User: A methionine sits on a helix of the ClpS core domain-containing adaptor protein from an unclassified Helicobacter, flanked by aspartates. How does this nanobody meet it?

Target: MNDNSLQKDSVLPIFNAVVILKDDDLTLEFLLSLLTSLFRKNEMEANDIIMDVYHNDESVVGIYTYDIAEYKTQLALGLARSLGESLRLELRRVA

Starting nanobody: QVKLEESGGGLVQAGGSLRLSCAASGSISSNYAMGWFRQAPGKEREFVADISYSGRKIYYADSVKGRFTIYRDNYKNTVYLQMNSLKPEDTAVYYCNAFNPVRGEQYWGQGTQVTVSS

Co-folded model of the target and the binder:
Amino acid sequence: MNDNSLQKDSVLPIFNAVVILKDDDLTLEFLLSLLTSLFRKNEMEANDIIMDVYHNDESVVGIYTYDIAEYKTQLALGLARSLGESLRLELRRVA
Amino acid sequence: QVKLEESGGGLVQAGGSLRLSCAASGSISSNYAMGWFRQAPGKEREFVADISYSGRKIYYADSVKGRFTIYRDNYKNTVYLQMNSLKPEDTAVYYCNAFNPVRGEQYWGQGTQVTVSS
Repeated sequence: MNDNSLQKDSVLPIFNAVVILKDDDLTLEFLLSLLTSLFRKNEMEANDIIMDVYHNDESVVGIYTYDIAEYKTQLALGLARSLGESLRLELRRVA
Repeated sequence: QVKLEESGGGLVQAGGSLRLSCAASGSISSNYAMGWFRQAPGKEREFVADISYSGRKIYYADSVKGRFTIYRDNYKNTVYLQMNSLKPEDTAVYYCNAFNPVRGEQYWGQGTQVTVSS
């Protein structure tokens, strides 16, 4: 169960965190629209995420099953590309 | 308009303690993070500590971890900095900061002097 391809065959759901990394070229406006629309964060949650990125260079923006985490990540990256935004997201396995 | 008013600074001997307070007044709303920065003579302003509105996110500069404690009272719109085991290198003007990135708002106090004698 330590291989990503083998994780697709697990009896129990495999969860992944979508993690945003600090990026000096990412605009705050785009980040906030992404957090509130795609990741459904309220103002307090969005502010906490921004504070985490400021202090830790990264923050978890959501935890989903692998397929949903991948979909949201690819959608976010596609939106960033279409708008000329620099966005760095990672998927990380969570138990 | 938001106004931040610091208090609690002063002169203290090394090893001593002080508690800083910063009261926010005016049109401040919920969801502001609050914190402290400091500036020693001839140095740039540096981060000390901050705390989210919910209290769930608390961060410290490495130089003050284990000695300083930040906490807030949202009923009073006040943030506190308990400074223990003070060292001469903690000597600085301490500035209160209130920050809400979603609203694009940031406010600073006028500062309070902390002087730690050896």

Reply: All structures and binding outcomes here are computed predictions, not measurements. Numbering runs sequentially along each chain, without an antibody scheme.

That residue, target Met51, touches the binder's CDR2 residues Asp50, Ser52, Lys57 and Tyr59. Beside it, target Asp48 and Asp52 form salt bridges with binder Arg56 and Lys57, respectively. CDR1 and CDR3 meet target Glu43 and Asn47.

User: What does Asp50Asn + Tyr59Lys do to the binder?

Reply: It makes a far poorer predicted binder than the start. Originally, both CDR2 residues lie against target Met51 and His55, with Asp50 hydrogen bonding to His55 and Tyr59 to target Asp52 and Asn56. The variant has no reliable placement, so its contacts are unknown, and neither change can be blamed alone.

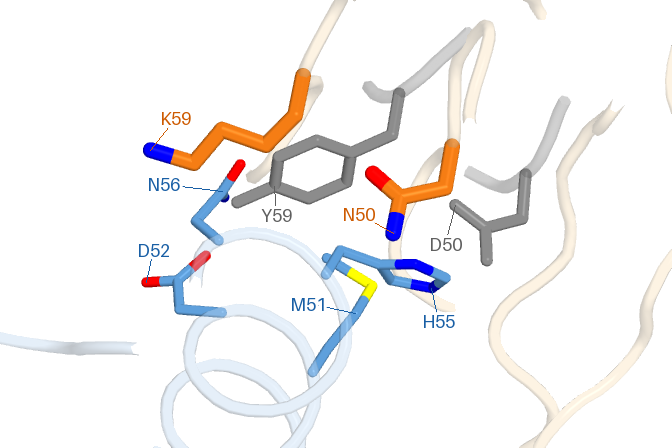
Asp50Asn + Tyr59Lys, with old side chains gray, new ones orange, and target Met51, Asp52, His55 and Asn56 blue. These views use one predicted model apiece and draw its polar contacts as dashes; the text follows the consensus of the predictions, so the two can differ.

User: And Tyr59Gln by itself?

Reply: This variant is also a far poorer predicted binder, and its position on the target is uncertain. Glutamine can hydrogen bond, but probably cannot replace the ring that covers target Met51 and His55.

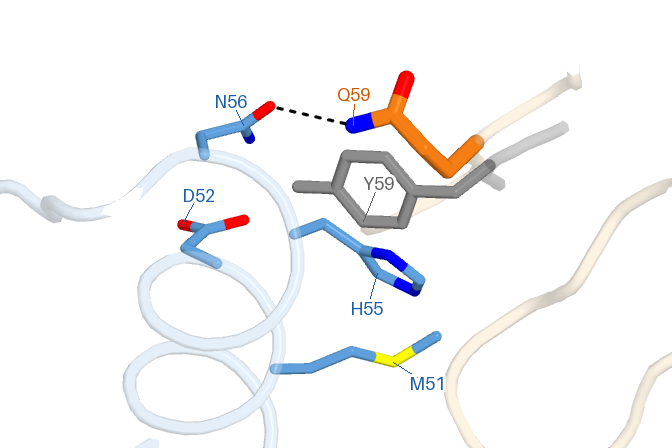
Tyr59Gln beside target Met51, Asp52, His55 and Asn56.

User: What about Tyr59Leu?

Reply: Leucine gives a much poorer predicted binder than the start, again without a dependable pose. It is hydrophobic but lacks tyrosine's reach and hydroxyl, which suggests that a greasy side chain is not enough beside target Asp52 and Asn56.

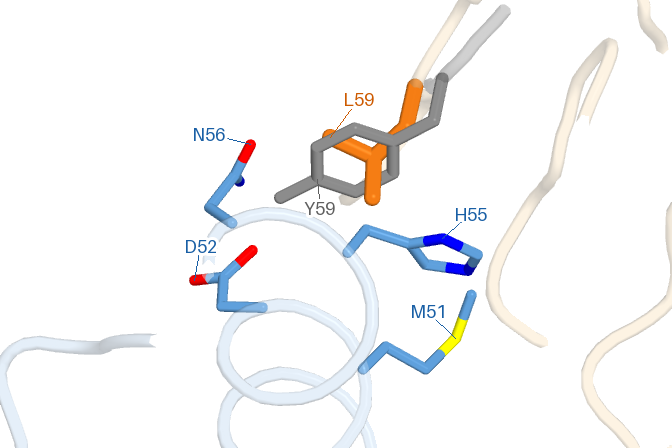
Tyr59Leu with target Met51, Asp52, His55 and Asn56.

User: How does Ala33Phe fare?

Reply: It is a better predicted binder and becomes the working design. In CDR1, alanine only grazes target Met51, whereas phenylalanine rests against Asn47, Ile50, Met51 and Tyr54. Covering this largely hydrophobic patch apparently outweighs losses elsewhere: binder Asn31 and Asn100 give up contacts with target Glu43, and binder Lys57 leaves the methionine.

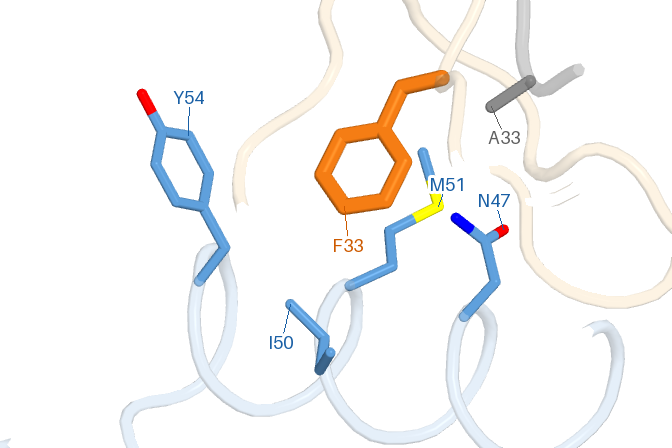
Ala33Phe among target Asn47, Ile50, Met51 and Tyr54.

User: From there, what does Phe33His do?

Reply: The result is a far poorer predicted binder than the working design. Histidine still touches target Asn47 and Met51 and adds a hydrogen bond to the Asn47 backbone, but loses Ile50 and Tyr54. A smaller, more polar ring seems ill suited to this patch.

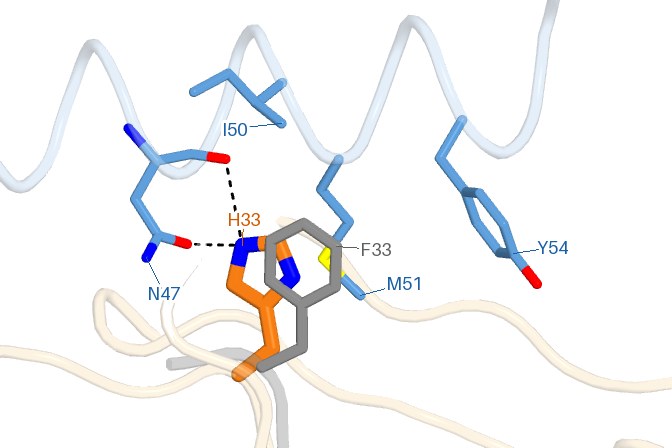
Phe33His near target Asn47, Ile50, Met51 and Tyr54.

User: What about Tyr59Leu with Phe33 present?

Reply: That is a far poorer predicted binder too. Tyrosine contacts target Met51, His55 and Asn56 and hydrogen bonds to Asp52 and Asn56, while leucine retains only His55. The binder's framework Phe47 also loses its contact with that histidine. Phe33 evidently cannot make up for the missing tyrosine.

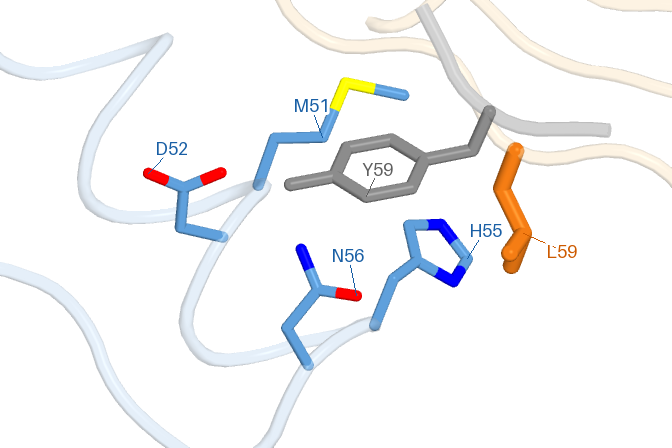
Tyr59Leu alongside target Met51, Asp52, His55 and Asn56.

User: What happens with Tyr53Asn?

Reply: The variant is a poorer predicted binder. This CDR2 tyrosine leans on target Met44 and makes a backbone hydrogen bond with target Asn47. Asparagine hardly reaches Met44, and both this position and binder Asn31 lose their bonds to Asn47. The broad ring probably gives methionine a better surface.

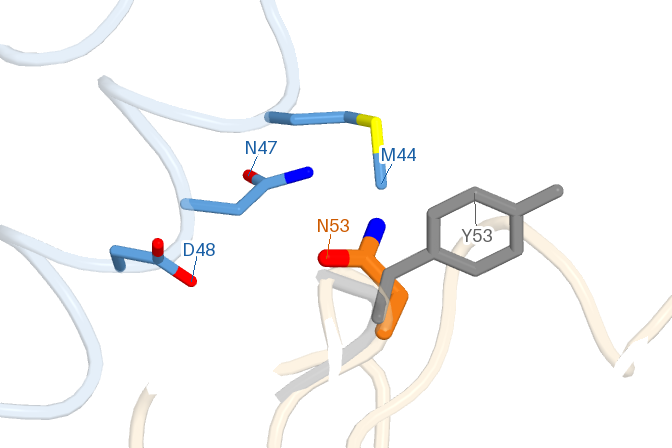
Tyr53Asn with target Met44, Asn47 and Asp48.

User: And Val102Tyr, in CDR3?

Reply: It is a comparable predicted binder, so valine stays. Valine touches target Leu28, Glu29 and Leu32. Tyrosine keeps the leucines, trades Glu29 for Asn47 and Ile50, and hydrogen bonds to Asn47. Meanwhile binder Phe33 loses Asn47 and binder Pro101 loses Ile50, so the new ring may simply take over its neighbours' contacts.

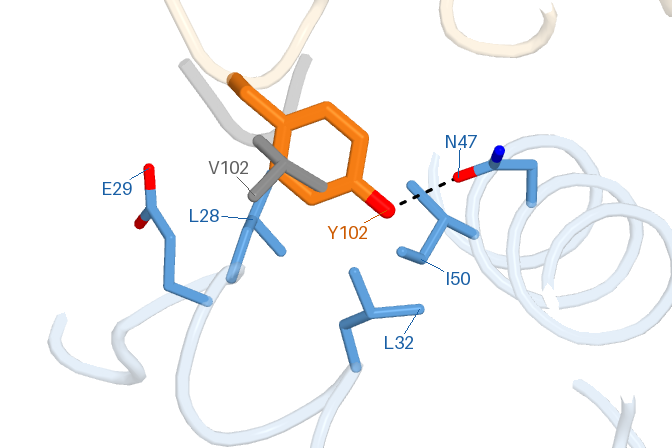
Val102Tyr amid target Leu28, Glu29, Leu32, Asn47 and Ile50.

User: How about Ser30Lys + Phe33Leu?

Reply: Together they yield a far poorer predicted binder, which cannot be placed with confidence. In the working design, CDR1's Ser30 hydrogen bonds to target Glu43 and, through the backbone, Asn47. The variant removes both its hydroxyl and the ring at binder position 33, and either loss could matter.

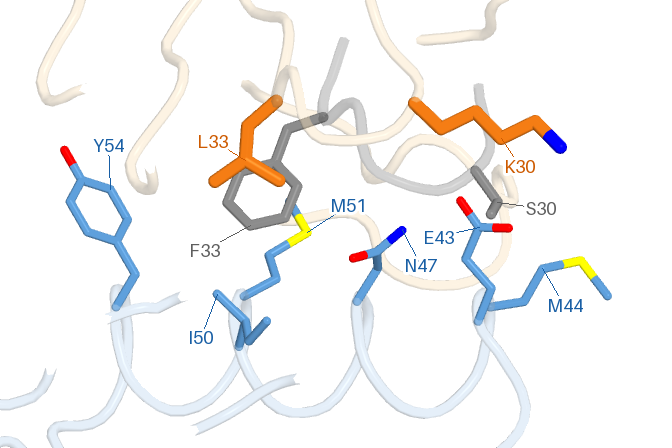
Ser30Lys + Phe33Leu with target Glu43, Met44, Asn47, Ile50, Met51 and Tyr54.

User: What comes of Ser52Gln + Tyr59Asn?

Reply: A much poorer predicted binder results. Glutamine preserves serine's hydrogen bond to target Asp48, but asparagine keeps only target His55 from tyrosine's partners. The nanobody shifts, separating its Phe33 from target Ile50 and its Tyr53 from target Met44. Losing Tyr59 would fit the earlier results, though Ser52Gln may contribute.

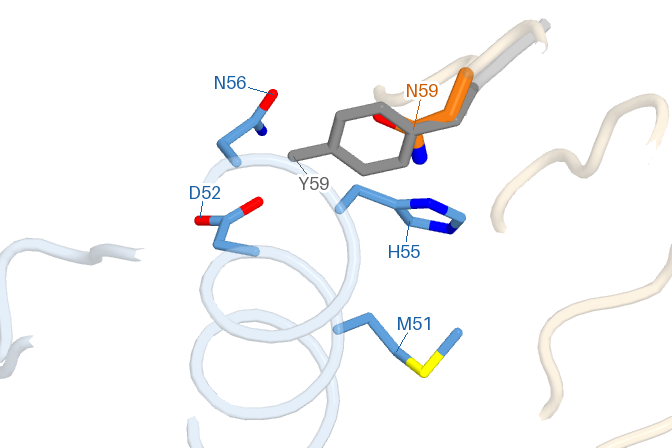
Tyr59Asn beside target Met51, Asp52, His55 and Asn56.

User: And Tyr53His + Lys57His?

Reply: This pair makes a far poorer predicted binder. His53 has no stable partner where tyrosine meets target Met44 and Asn47. His57 hydrogen bonds to target Asp48 but lacks lysine's salt bridge to Asp52, plausibly because histidine is shorter and mostly neutral. The two effects cannot be separated.

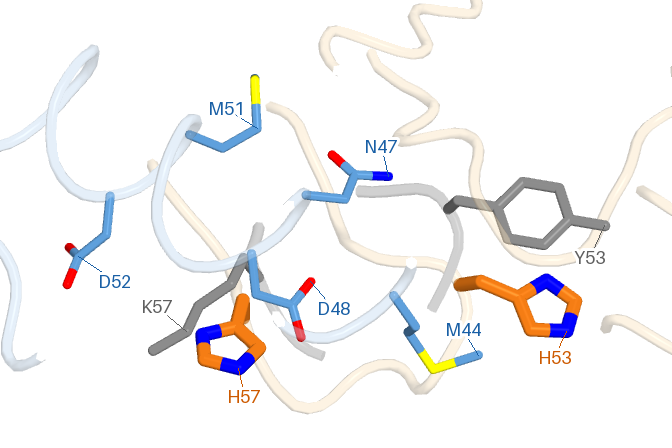
Tyr53His + Lys57His near target Met44, Asn47, Asp48, Met51 and Asp52.

User: What does Phe33Thr + Asp50Trp give?

Reply: It gives a far poorer predicted binder, with no trustworthy pose. Threonine removes the ring from the hydrophobic patch, while tryptophan puts bulk where a small acid hydrogen bonds to target His55. Either might upset the fit around target Met51.

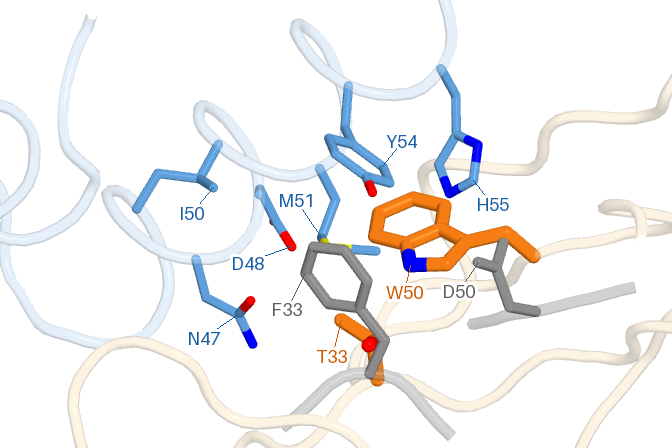
Phe33Thr + Asp50Trp with target Asn47, Asp48, Ile50, Met51, Tyr54 and His55.

User: How does Ser54Lys + Pro101Tyr compare?

Reply: It is a poorer predicted binder than the working design. In CDR3, proline touches target Ile50, and tyrosine adds Leu28 and a hydrogen bond to Asn47. In CDR2, lysine stays against target Met44 but loses serine's hydrogen bond to Asp48, and binder Tyr53 comes off Met44. The gains apparently fail to cover the losses, though neither change is isolated.

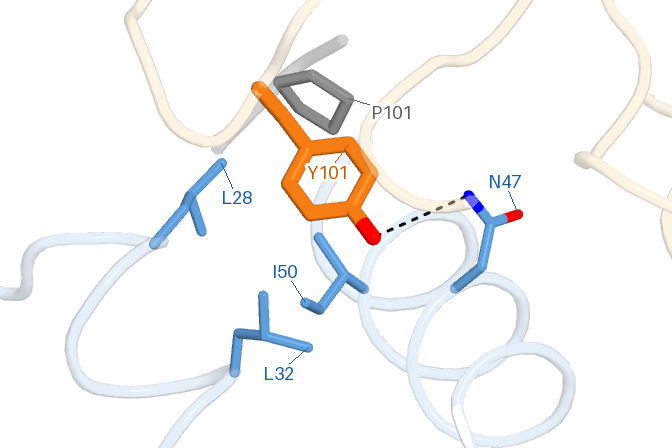
Pro101Tyr among target Leu28, Leu32, Asn47 and Ile50.

User: What about Phe33Val + Pro101Ile?

Reply: This too is a poorer predicted binder. Isoleucine keeps target Ile50 and adds Asn47, but valine holds only Met51 from phenylalanine's patch. Reduced coverage there is a plausible cause, although the isoleucine may carry its own cost.

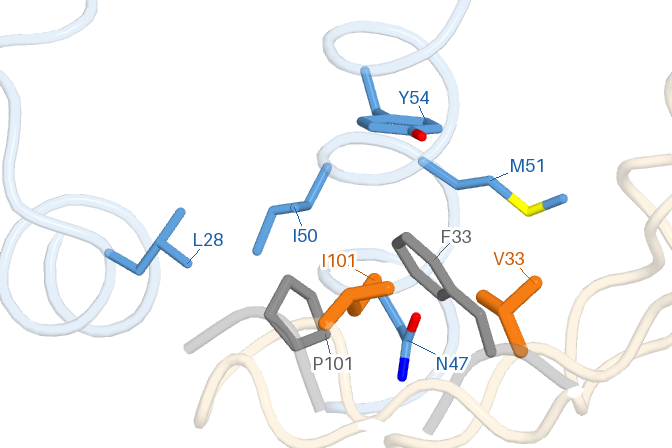
Phe33Val + Pro101Ile with target Leu28, Asn47, Ile50, Met51 and Tyr54.

User: And Ile51Met + Gly104Ala?

Reply: The variant is a better predicted binder, and both changes enter the working design. Binder position 51, in CDR2, only brushes target Met51 before and after, and position 104, in CDR3, has no lasting target contact either way. Elsewhere, binder Ser52 settles against target Asp48 and Met51, and binder Lys57 regains that methionine. The changed residues' own contacts do not explain the gain; an indirect effect on loop shape is possible.

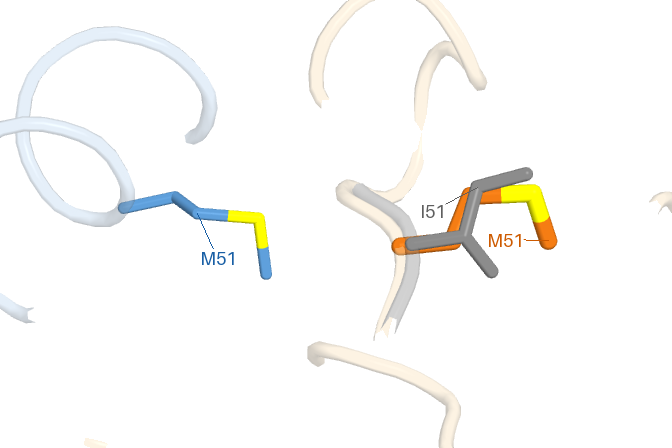
Binder Ile51Met beside target Met51.

User: What does Ser30His do on that background?

Reply: It leaves an about equally good predicted binder and is not carried forward. Histidine loses serine's hydrogen bond to target Glu43 but still touches it, adds Met44, and keeps the backbone bond with Asn47. The exchange seems roughly even.

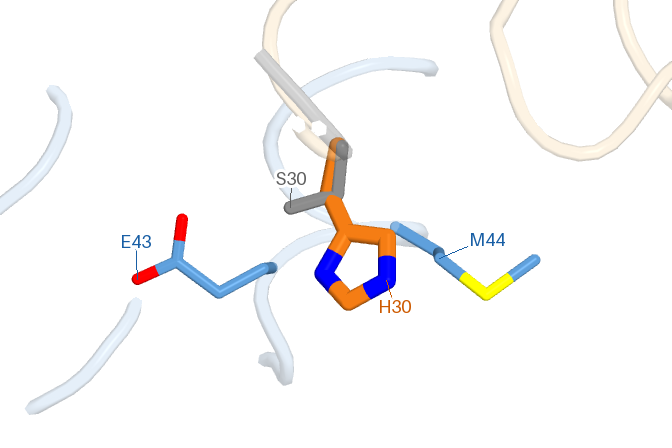
Ser30His next to target Glu43 and Met44.

User: How about Ser54Lys + Phe99Ser?

Reply: That variant is a far poorer predicted binder. Lysine loses Ser54's hold on target Met44 and Asp48. In CDR3, Phe99 rests on target Tyr54, whereas serine merely skims target Met51. The nanobody moves, and its Ser30 loses hydrogen bonds to target Glu43 and Asn47. Both variants containing Ser54Lys lose the bond to Asp48, but neither tests that change alone.

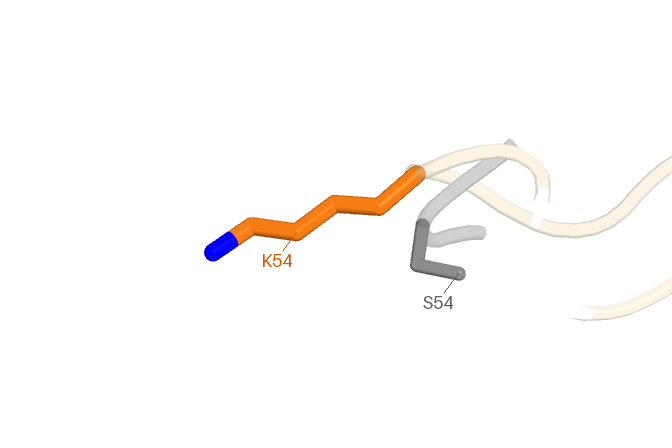
Ser54Lys, with the old binder laid onto the new pose and no target residue close enough to draw.

User: And Asp50Trp alone?

Reply: Tryptophan makes a far poorer predicted binder, with no reliable placement on the target. Aspartate fits against target Met51 and His55 and hydrogen bonds to the histidine. A bulky indole probably crowds that space as well as removing the acceptor, even with binder Phe33 intact.

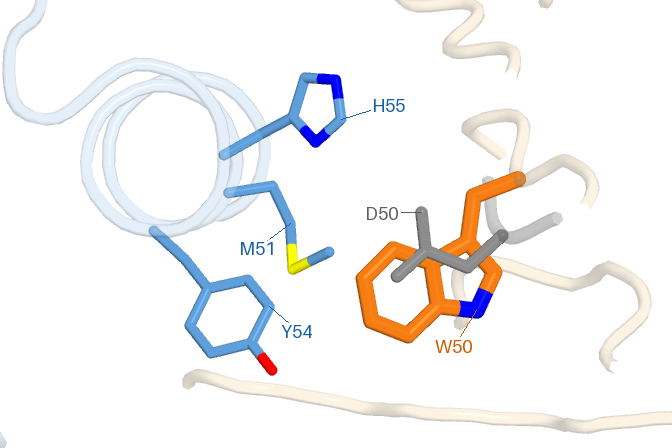
Asp50Trp near target Met51, Tyr54 and His55.

User: Which design is best overall?

Reply: The one carrying Ala33Phe + Ile51Met + Gly104Ala. It is a far better predicted binder than the start, with a confidently modelled interface.

Its sequence: QVKLEESGGGLVQAGGSLRLSCAASGSISSNYFMGWFRQAPGKEREFVADMSYSGRKIYYADSVKGRFTIYRDNYKNTVYLQMNSLKPEDTAVYYCNAFNPVRAEQYWGQGTQVTVSS

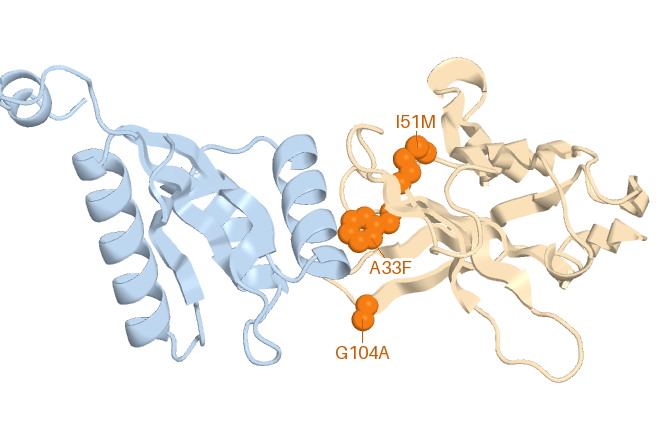
The final complex, with the target pale blue, the binder pale orange, and side chains that differ from the start as orange spheres.

User: So what does this target want from a binder?

Reply: The predictions favor aromatic rings on either side of target Met51. Binder Phe33 covers the patch extending to target Ile50 and Tyr54, while binder Tyr59 combines ring contact at target His55 with hydrogen bonds to Asp52 and Asn56. They also favor a small acceptor, aspartate, at binder position 50, and tyrosine at 53 against target Met44.

Target Asp48 and Asp52 are met by small hydroxyls at binder positions 52 and 54 and positive charges at 56 and 57, and binder Phe99 rests on target Tyr54, though none of these is tested alone. Binder Met51 and Ala104 are favored as a pair, and positions 30 and 102 tolerate histidine and tyrosine, respectively.

The predictions argue against smaller substitutes for Tyr59, histidine at 33, asparagine at 53 and tryptophan at 50. They also caution against judging a change by its new contacts without checking which existing ones it costs.